The surface that this binder covers is a mostly helical face of a LuxR family transcriptional regulator from Bacillales. Valine, isoleucine, cysteine and proline side chains give it a nonpolar stretch, with polar and charged groups on the same helices and in the adjoining loops.

Target sequence: MAMHLSEKEKEVAILVAQGMKDIEIAQRLFISRRRVGEIIFSIKVKWEIISRVQIGILACHLGWVCPPVDALYDEVRQHKRGLTYA

The minibinder has 74 residues and presents two helices to this face.

Starting design: PSLEDMMDPEEEAEYETLKQEFKDLKKMYEERLAAASSKENKAAIKKIMIKLPIFFLFFVIQALKRKKARLAAQ

All structures and binding effects described here are computational estimates that experiments would have to confirm. Each mutant is made from and compared with the current lead, initially the starting design, and every replacement is in the binder.

The first mutant carries p.Phe55Leu in the second helix, where the phenylalanine ring lies against Gly56, Ile57, Cys60 and Pro67 of the target. Predicted affinity decreases sharply. The mutant cannot be placed on the target with confidence. Leucine is also nonpolar, but it probably cannot cover the flat patch around a glycine as an aromatic ring does.

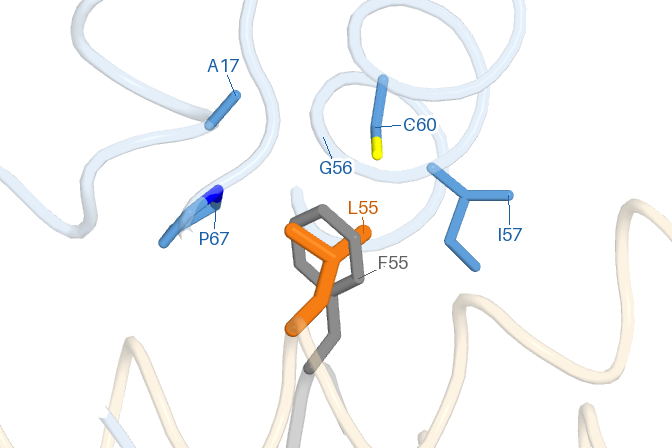
The p.Phe55Leu site, with the old side chain in gray, the new one in orange, and target Ala17, Gly56, Ile57, Cys60 and Pro67 in blue. These views use one predicted model apiece and draw its polar contacts as dashes; the description keeps to bonds found in a majority of the models.

One turn away, p.Lys51Phe replaces a lysine that rests on target Ile57, Cys60 and His61. The result is a decrease in predicted affinity. No reliable binding arrangement emerges, perhaps because a rigid ring fits poorly where a flexible chain can adapt.

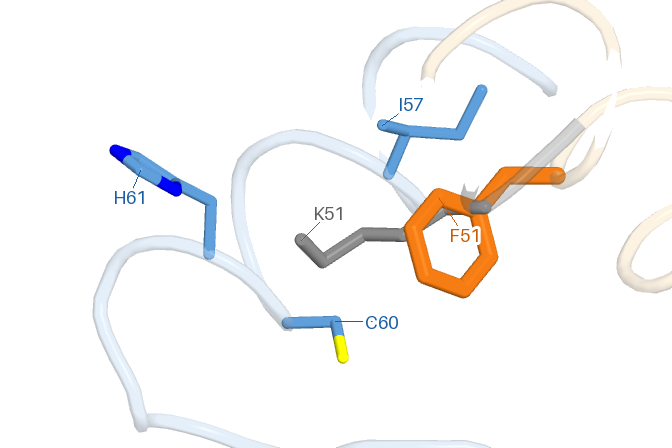
Replacement p.Lys51Phe beside target Ile57, Cys60 and His61.

The next mutant combines p.Glu4Phe with p.Leu25Ser. Binder Glu4 lies in a loop with no lasting target contact, while Leu25, in the first helix, touches target Val53 and Gln54. Predicted affinity increases, and this mutant becomes the current lead. Phe4 finds no steady partner, but Ser25 hydrogen-bonds to target Ser51 and Gln54. Binder Glu21, Met28 and Tyr29 now meet target Ser51, Ile50 and Gln54, respectively, while contacts from binder Phe22, Lys51 and Ile54 to target Val53, Cys60 and Pro67 lapse. A small polar residue may let the first helix settle differently, although neither replacement is tested alone.

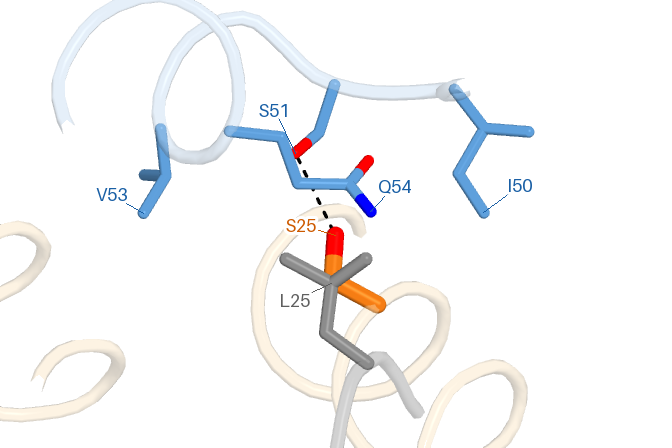
Replacement p.Leu25Ser with target Ile50, Ser51, Val53 and Gln54.

With p.Ser25Asn, an amide takes the place of the hydroxyl bonded to target Ser51 and Gln54. Predicted affinity decreases. Asparagine keeps the bond to Ser51 but only leans on Gln54, and binder Met28, Arg32 and Gln62 lose their contacts with target Ile50, Glu48 and Gly19. The extra bulk plausibly nudges the helix away.

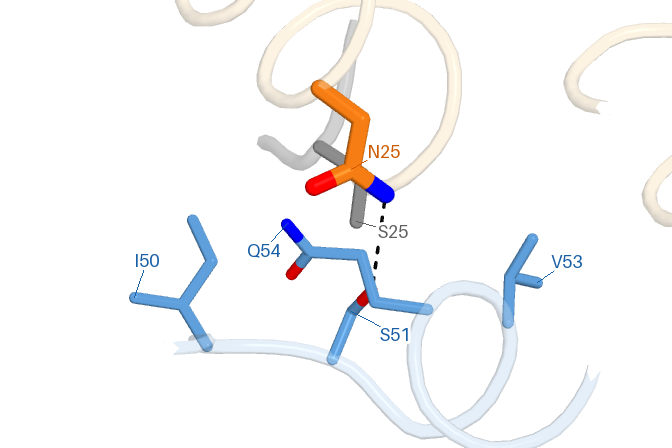
Target Ile50, Ser51, Val53 and Gln54 around p.Ser25Asn.

Next door, p.Asp24Ile changes an aspartate that only grazes target Ile50. Here predicted affinity decreases. Isoleucine makes fuller contact with Ile50, but binder Ser25 loses its hydrogen bond to target Gln54, suggesting that the added nonpolar contact disturbs a useful polar one.

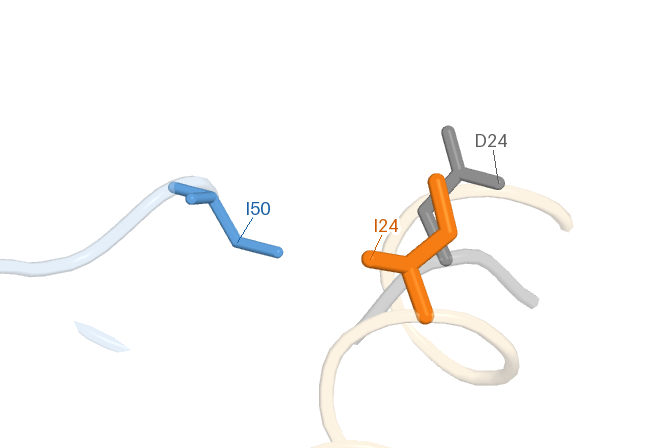
Replacement p.Asp24Ile next to target Ile50.

The pair p.Ser25Asp and p.Lys51Gln alters both the serine bonded to target Ser51 and Gln54 and the lysine lying on target Ile57. Together they decrease predicted affinity. Glutamine preserves the Ile57 contact, whereas aspartate bonds to Ser51 and touches Gln54 without bonding to it. That missing bond is a possible cause, though the two effects cannot be separated.

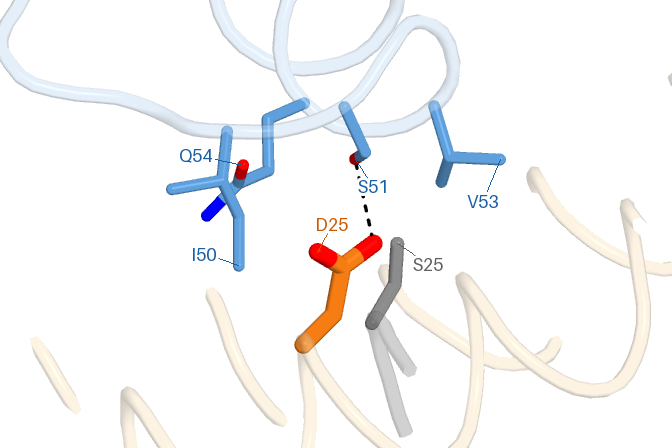
Replacement p.Ser25Asp among target Ile50, Ser51, Val53 and Gln54.

In the first helix, p.Glu21Asp shortens a glutamate that sits against target Ser51. Predicted affinity is essentially unchanged, and the current lead keeps its glutamate. Aspartate offers the same charge and the same contact, which may be why the exchange matters little in this background.

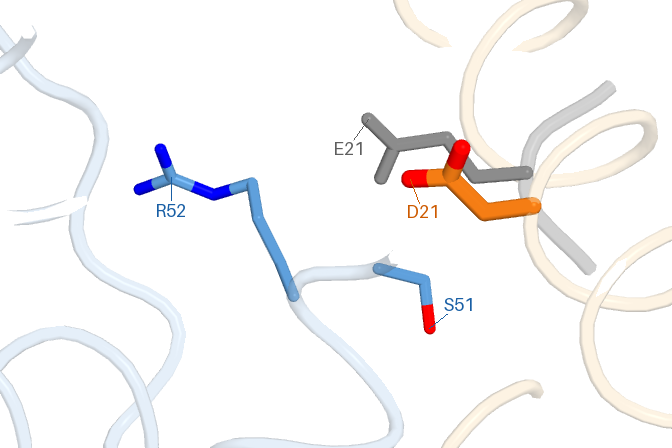
Replacement p.Glu21Asp near target Ser51 and Arg52.

Earlier in that helix, p.Glu14Ile removes a carboxylate that just brushes target Lys21. A decrease in predicted affinity follows. Isoleucine makes no persistent contact; meanwhile binder Arg66 shifts from target Lys21 toward Glu24, and binder Phe4 reaches target His79. The glutamate may help by offsetting the lysine's positive charge, which does not require close contact.

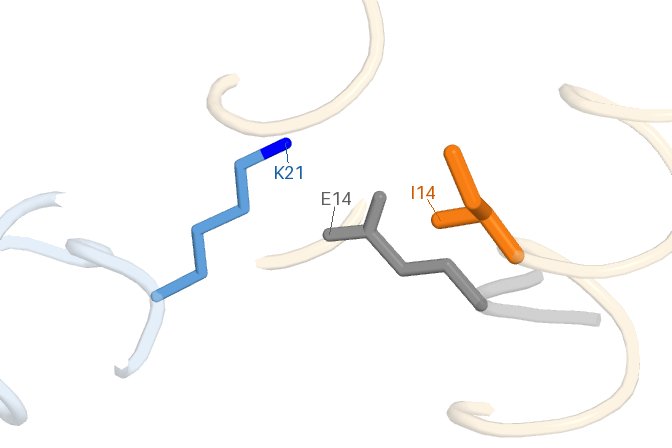
Replacement p.Glu14Ile and target Lys21.

In the second helix, p.Ile48His replaces an isoleucine in contact with target Ile57. Predicted affinity increases, so histidine is carried forward in the current lead. Its ring lies against the same Ile57, and the contacts alone do not explain the gain.

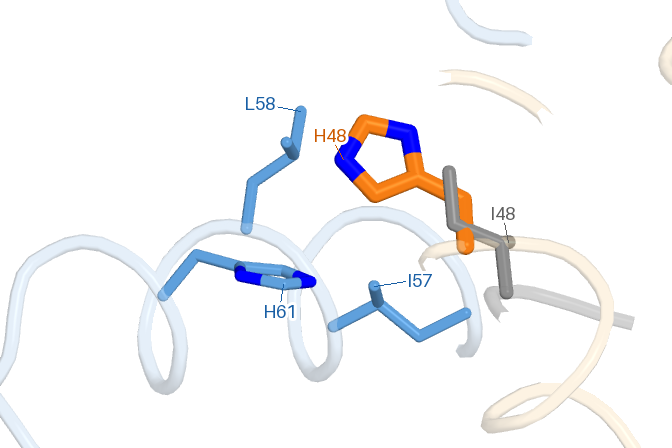
Replacement p.Ile48His facing target Ile57, Leu58 and His61.

The replacement p.Glu21Trp acts on a glutamate that now both touches target Ser51 and hydrogen-bonds to the backbone of target Arg52. There is a large decrease in predicted affinity. The binder's position becomes uncertain, probably because the bulky indole cannot be accommodated where a much smaller acidic group approaches the target backbone.

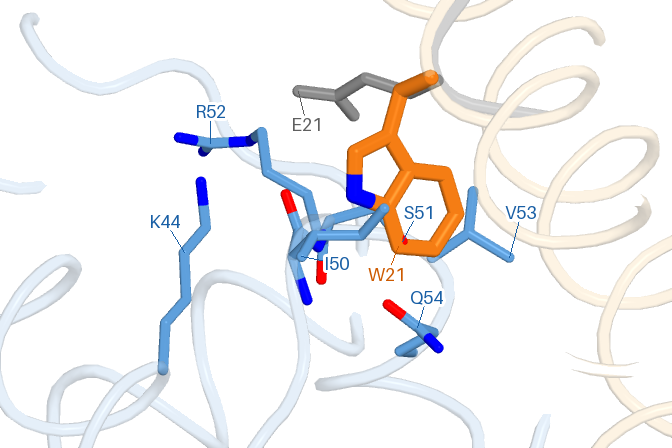
The p.Glu21Trp mutant laid onto the earlier design's pose, with target Lys44, Ile50, Ser51, Arg52, Val53 and Gln54.

Another mutant joins p.His48Met and p.Ile61Leu, at second-helix positions that touch target Ile57 and Glu75, respectively. Predicted affinity stays about level, and neither replacement is kept. Methionine spreads across target Ile57, Leu58 and His61, while leucine only skims target Leu72 and Glu75. A gain at one site may cancel a loss at the other, or both may be unimportant.

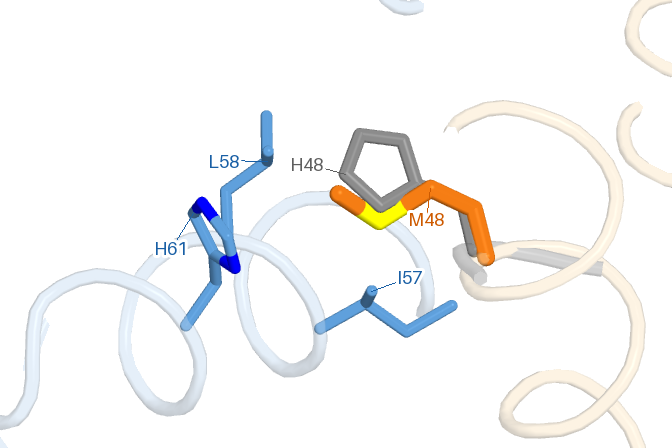
Target Ile57, Leu58 and His61 around p.His48Met.

With p.Lys51Asn, the lysine lying on target Ile57 gives way to a short, neutral amide. No appreciable change in predicted affinity results, and the lysine stays. Asparagine maintains the Ile57 contact, and binder Phe4 and Leu57 pick up target Gly82 and Leu83. The positive charge at this position therefore seems dispensable.

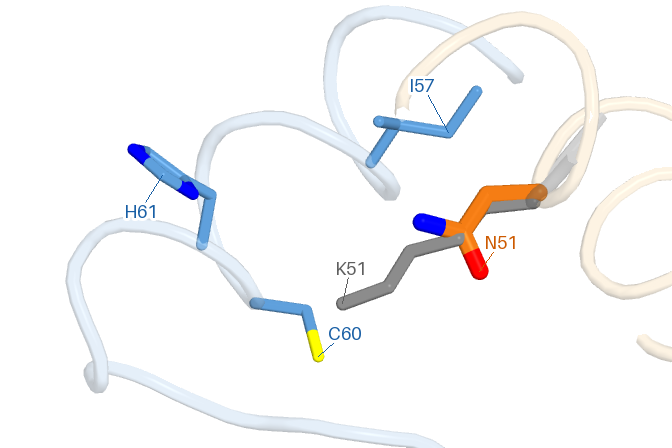
Replacement p.Lys51Asn with target Ile57, Cys60 and His61.

The adjacent replacement p.Leu52Phe enlarges another side chain that rests on target Ile57. Predicted affinity decreases steeply. The ring reaches target Val53 and Gln54 as well as Ile57, but binder Phe59 loses touch with target Gly19. It may act as a wedge, widening its own contact while spoiling the fit farther along the helix.

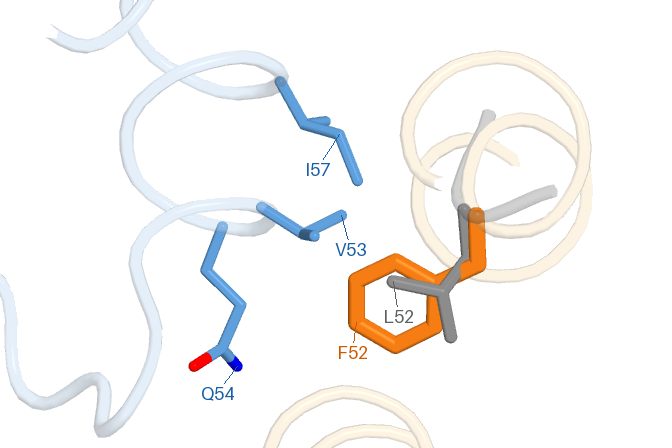
Replacement p.Leu52Phe beside target Val53, Gln54 and Ile57.

Toward the end of the second helix, p.Arg66Gln replaces an arginine that hydrogen-bonds to the backbone of target Gly19, lies along target Lys21 and forms a salt bridge with target Glu24. The mutant shows decreased predicted affinity. Glutamine scarcely reaches Lys21 and Glu24, and a new salt bridge from binder Glu14 to target Lys21 apparently fails to compensate. Both the length and the charge of arginine are likely to matter.

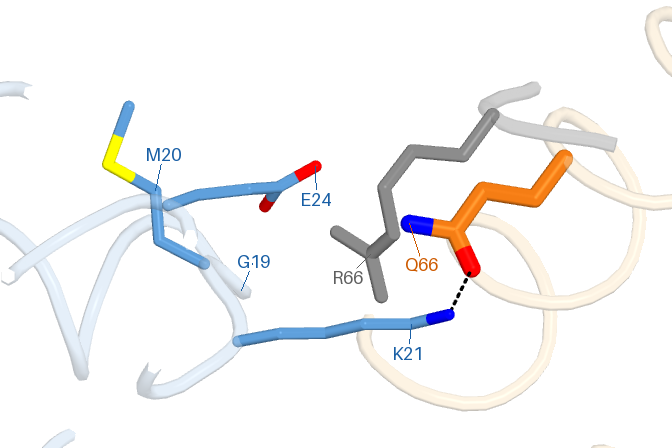
Replacement p.Arg66Gln with target Gly19, Met20, Lys21 and Glu24.

The replacement p.Glu14Ile returns, now with p.Lys68Asn. The glutamate has marginal contact with target Lys21, and the binder's lysine, in the second helix, has no regular partner on the target. Predicted affinity decreases greatly. Neither new residue engages the target steadily, though binder Arg66 again settles against target Glu24. Loss of the carboxylate may contribute as before, but the contacts leave the size of the drop unexplained.

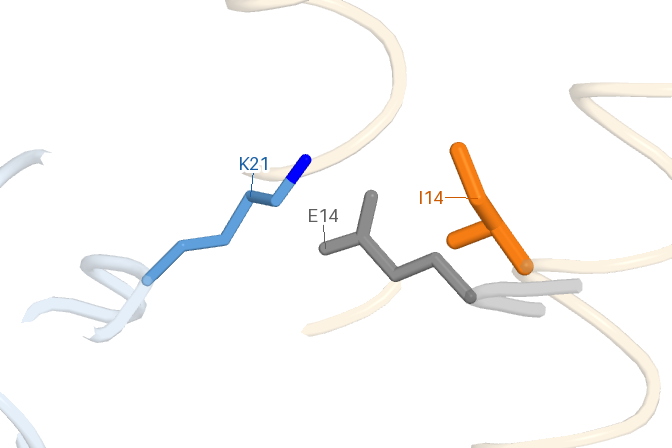
Replacement p.Glu14Ile in the double mutant, with target Lys21.

The replacement p.Glu21Asp is now made in the His48 background, where the glutamate touches target Ser51 and bonds to the backbone of target Arg52. Predicted affinity increases, and aspartate enters the current lead. It retains the Ser51 contact without the backbone bond, so no added interaction accounts for the gain. Since the same replacement is neutral alongside binder Ile48, its value may depend on how the rest of the binder sits.

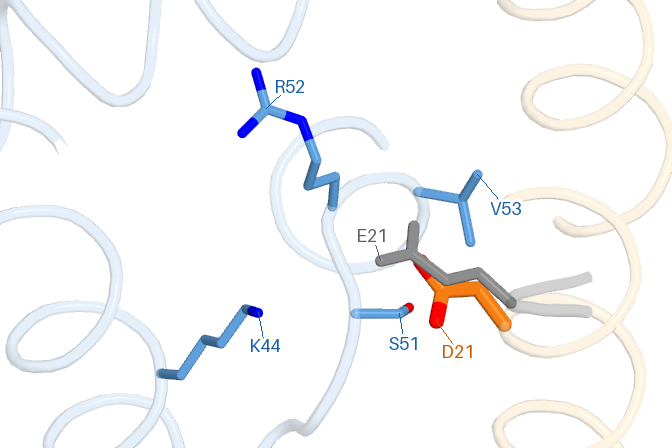
Replacement p.Glu21Asp with target Lys44, Ser51, Arg52 and Val53.

In p.Lys67Val, the residue exchanged is a second-helix lysine with no sustained target contact. Predicted affinity holds roughly steady, and the current lead is retained. Valine also lacks a partner. Binder Leu3 leaves target His79 and binder Glu10 loses a salt bridge to target Lys21, which suggests that these contacts contribute little.

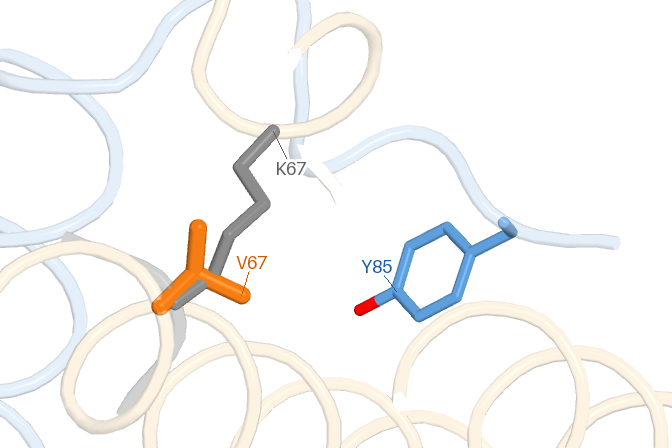
Replacement p.Lys67Val shown with target Tyr85.

The replacement p.Ser25Met puts a long thioether in place of the serine, which at this stage bonds to target Ser51 and rests against target Gln54. Predicted affinity decreases markedly. No dependable model of the complex results. Methionine lacks the hydroxyl and probably overfills the space, in keeping with the poorer showing of the other designs with larger residues here.

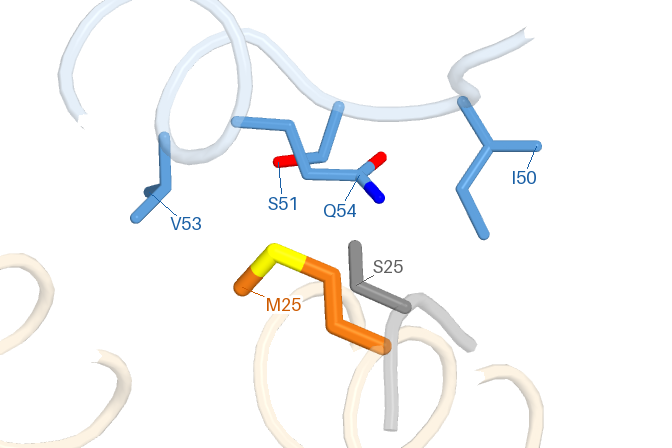
Replacement p.Ser25Met among target Ile50, Ser51, Val53 and Gln54.

The best design of the series carries p.Glu4Phe, p.Glu21Asp, p.Leu25Ser and p.Ile48His. Its predicted affinity is far higher than that of the starting design, and its interface is modelled with confidence.

Final design: PSLFDMMDPEEEAEYETLKQDFKDSKKMYEERLAAASSKENKAAIKKHMIKLPIFFLFFVIQALKRKKARLAAQ

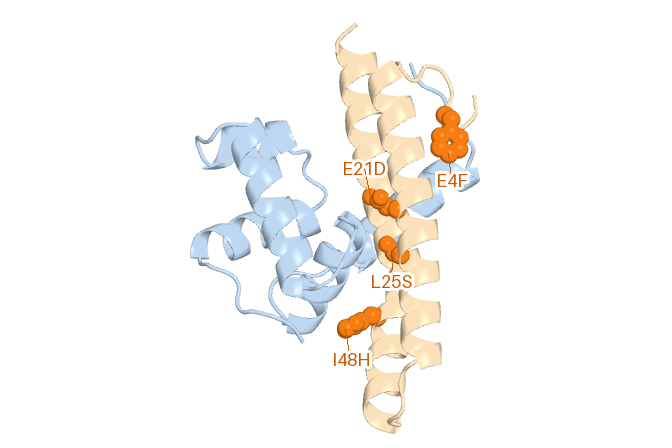
The whole final complex, with the target in pale blue, the binder in pale orange and the side chains that differ from the start as orange spheres.

Against this target, the predictions favor a closely fitted nonpolar core on the binder's second helix. Aromatic Phe55 covers target Gly56, Ile57, Cys60 and Pro67, and the medium-sized Leu52 meets target Val53 and Ile57. Binder Phe58 and Phe59 extend this core in the model, although neither is varied. At its edge, histidine is preferred to isoleucine at binder position 48, and position 51 accepts lysine or asparagine.

Around the core, the predictions favor polar groups of suitable reach: a small serine at binder position 25 facing target Ser51 and Gln54, a short acid at position 21 in the final background, and arginine at position 66 for target Gly19 and Glu24. Binder Glu14, near target Lys21, is also best retained. They disfavor shrinking Phe55 to leucine, enlarging Ser25, placing bulky aromatic rings at binder positions 21, 51 or 52, and exchanging the acids at positions 14 or 24 for isoleucine. On this surface, a side chain that touches more of the target can still lower predicted affinity, so each replacement is best judged together with what its neighbors lose.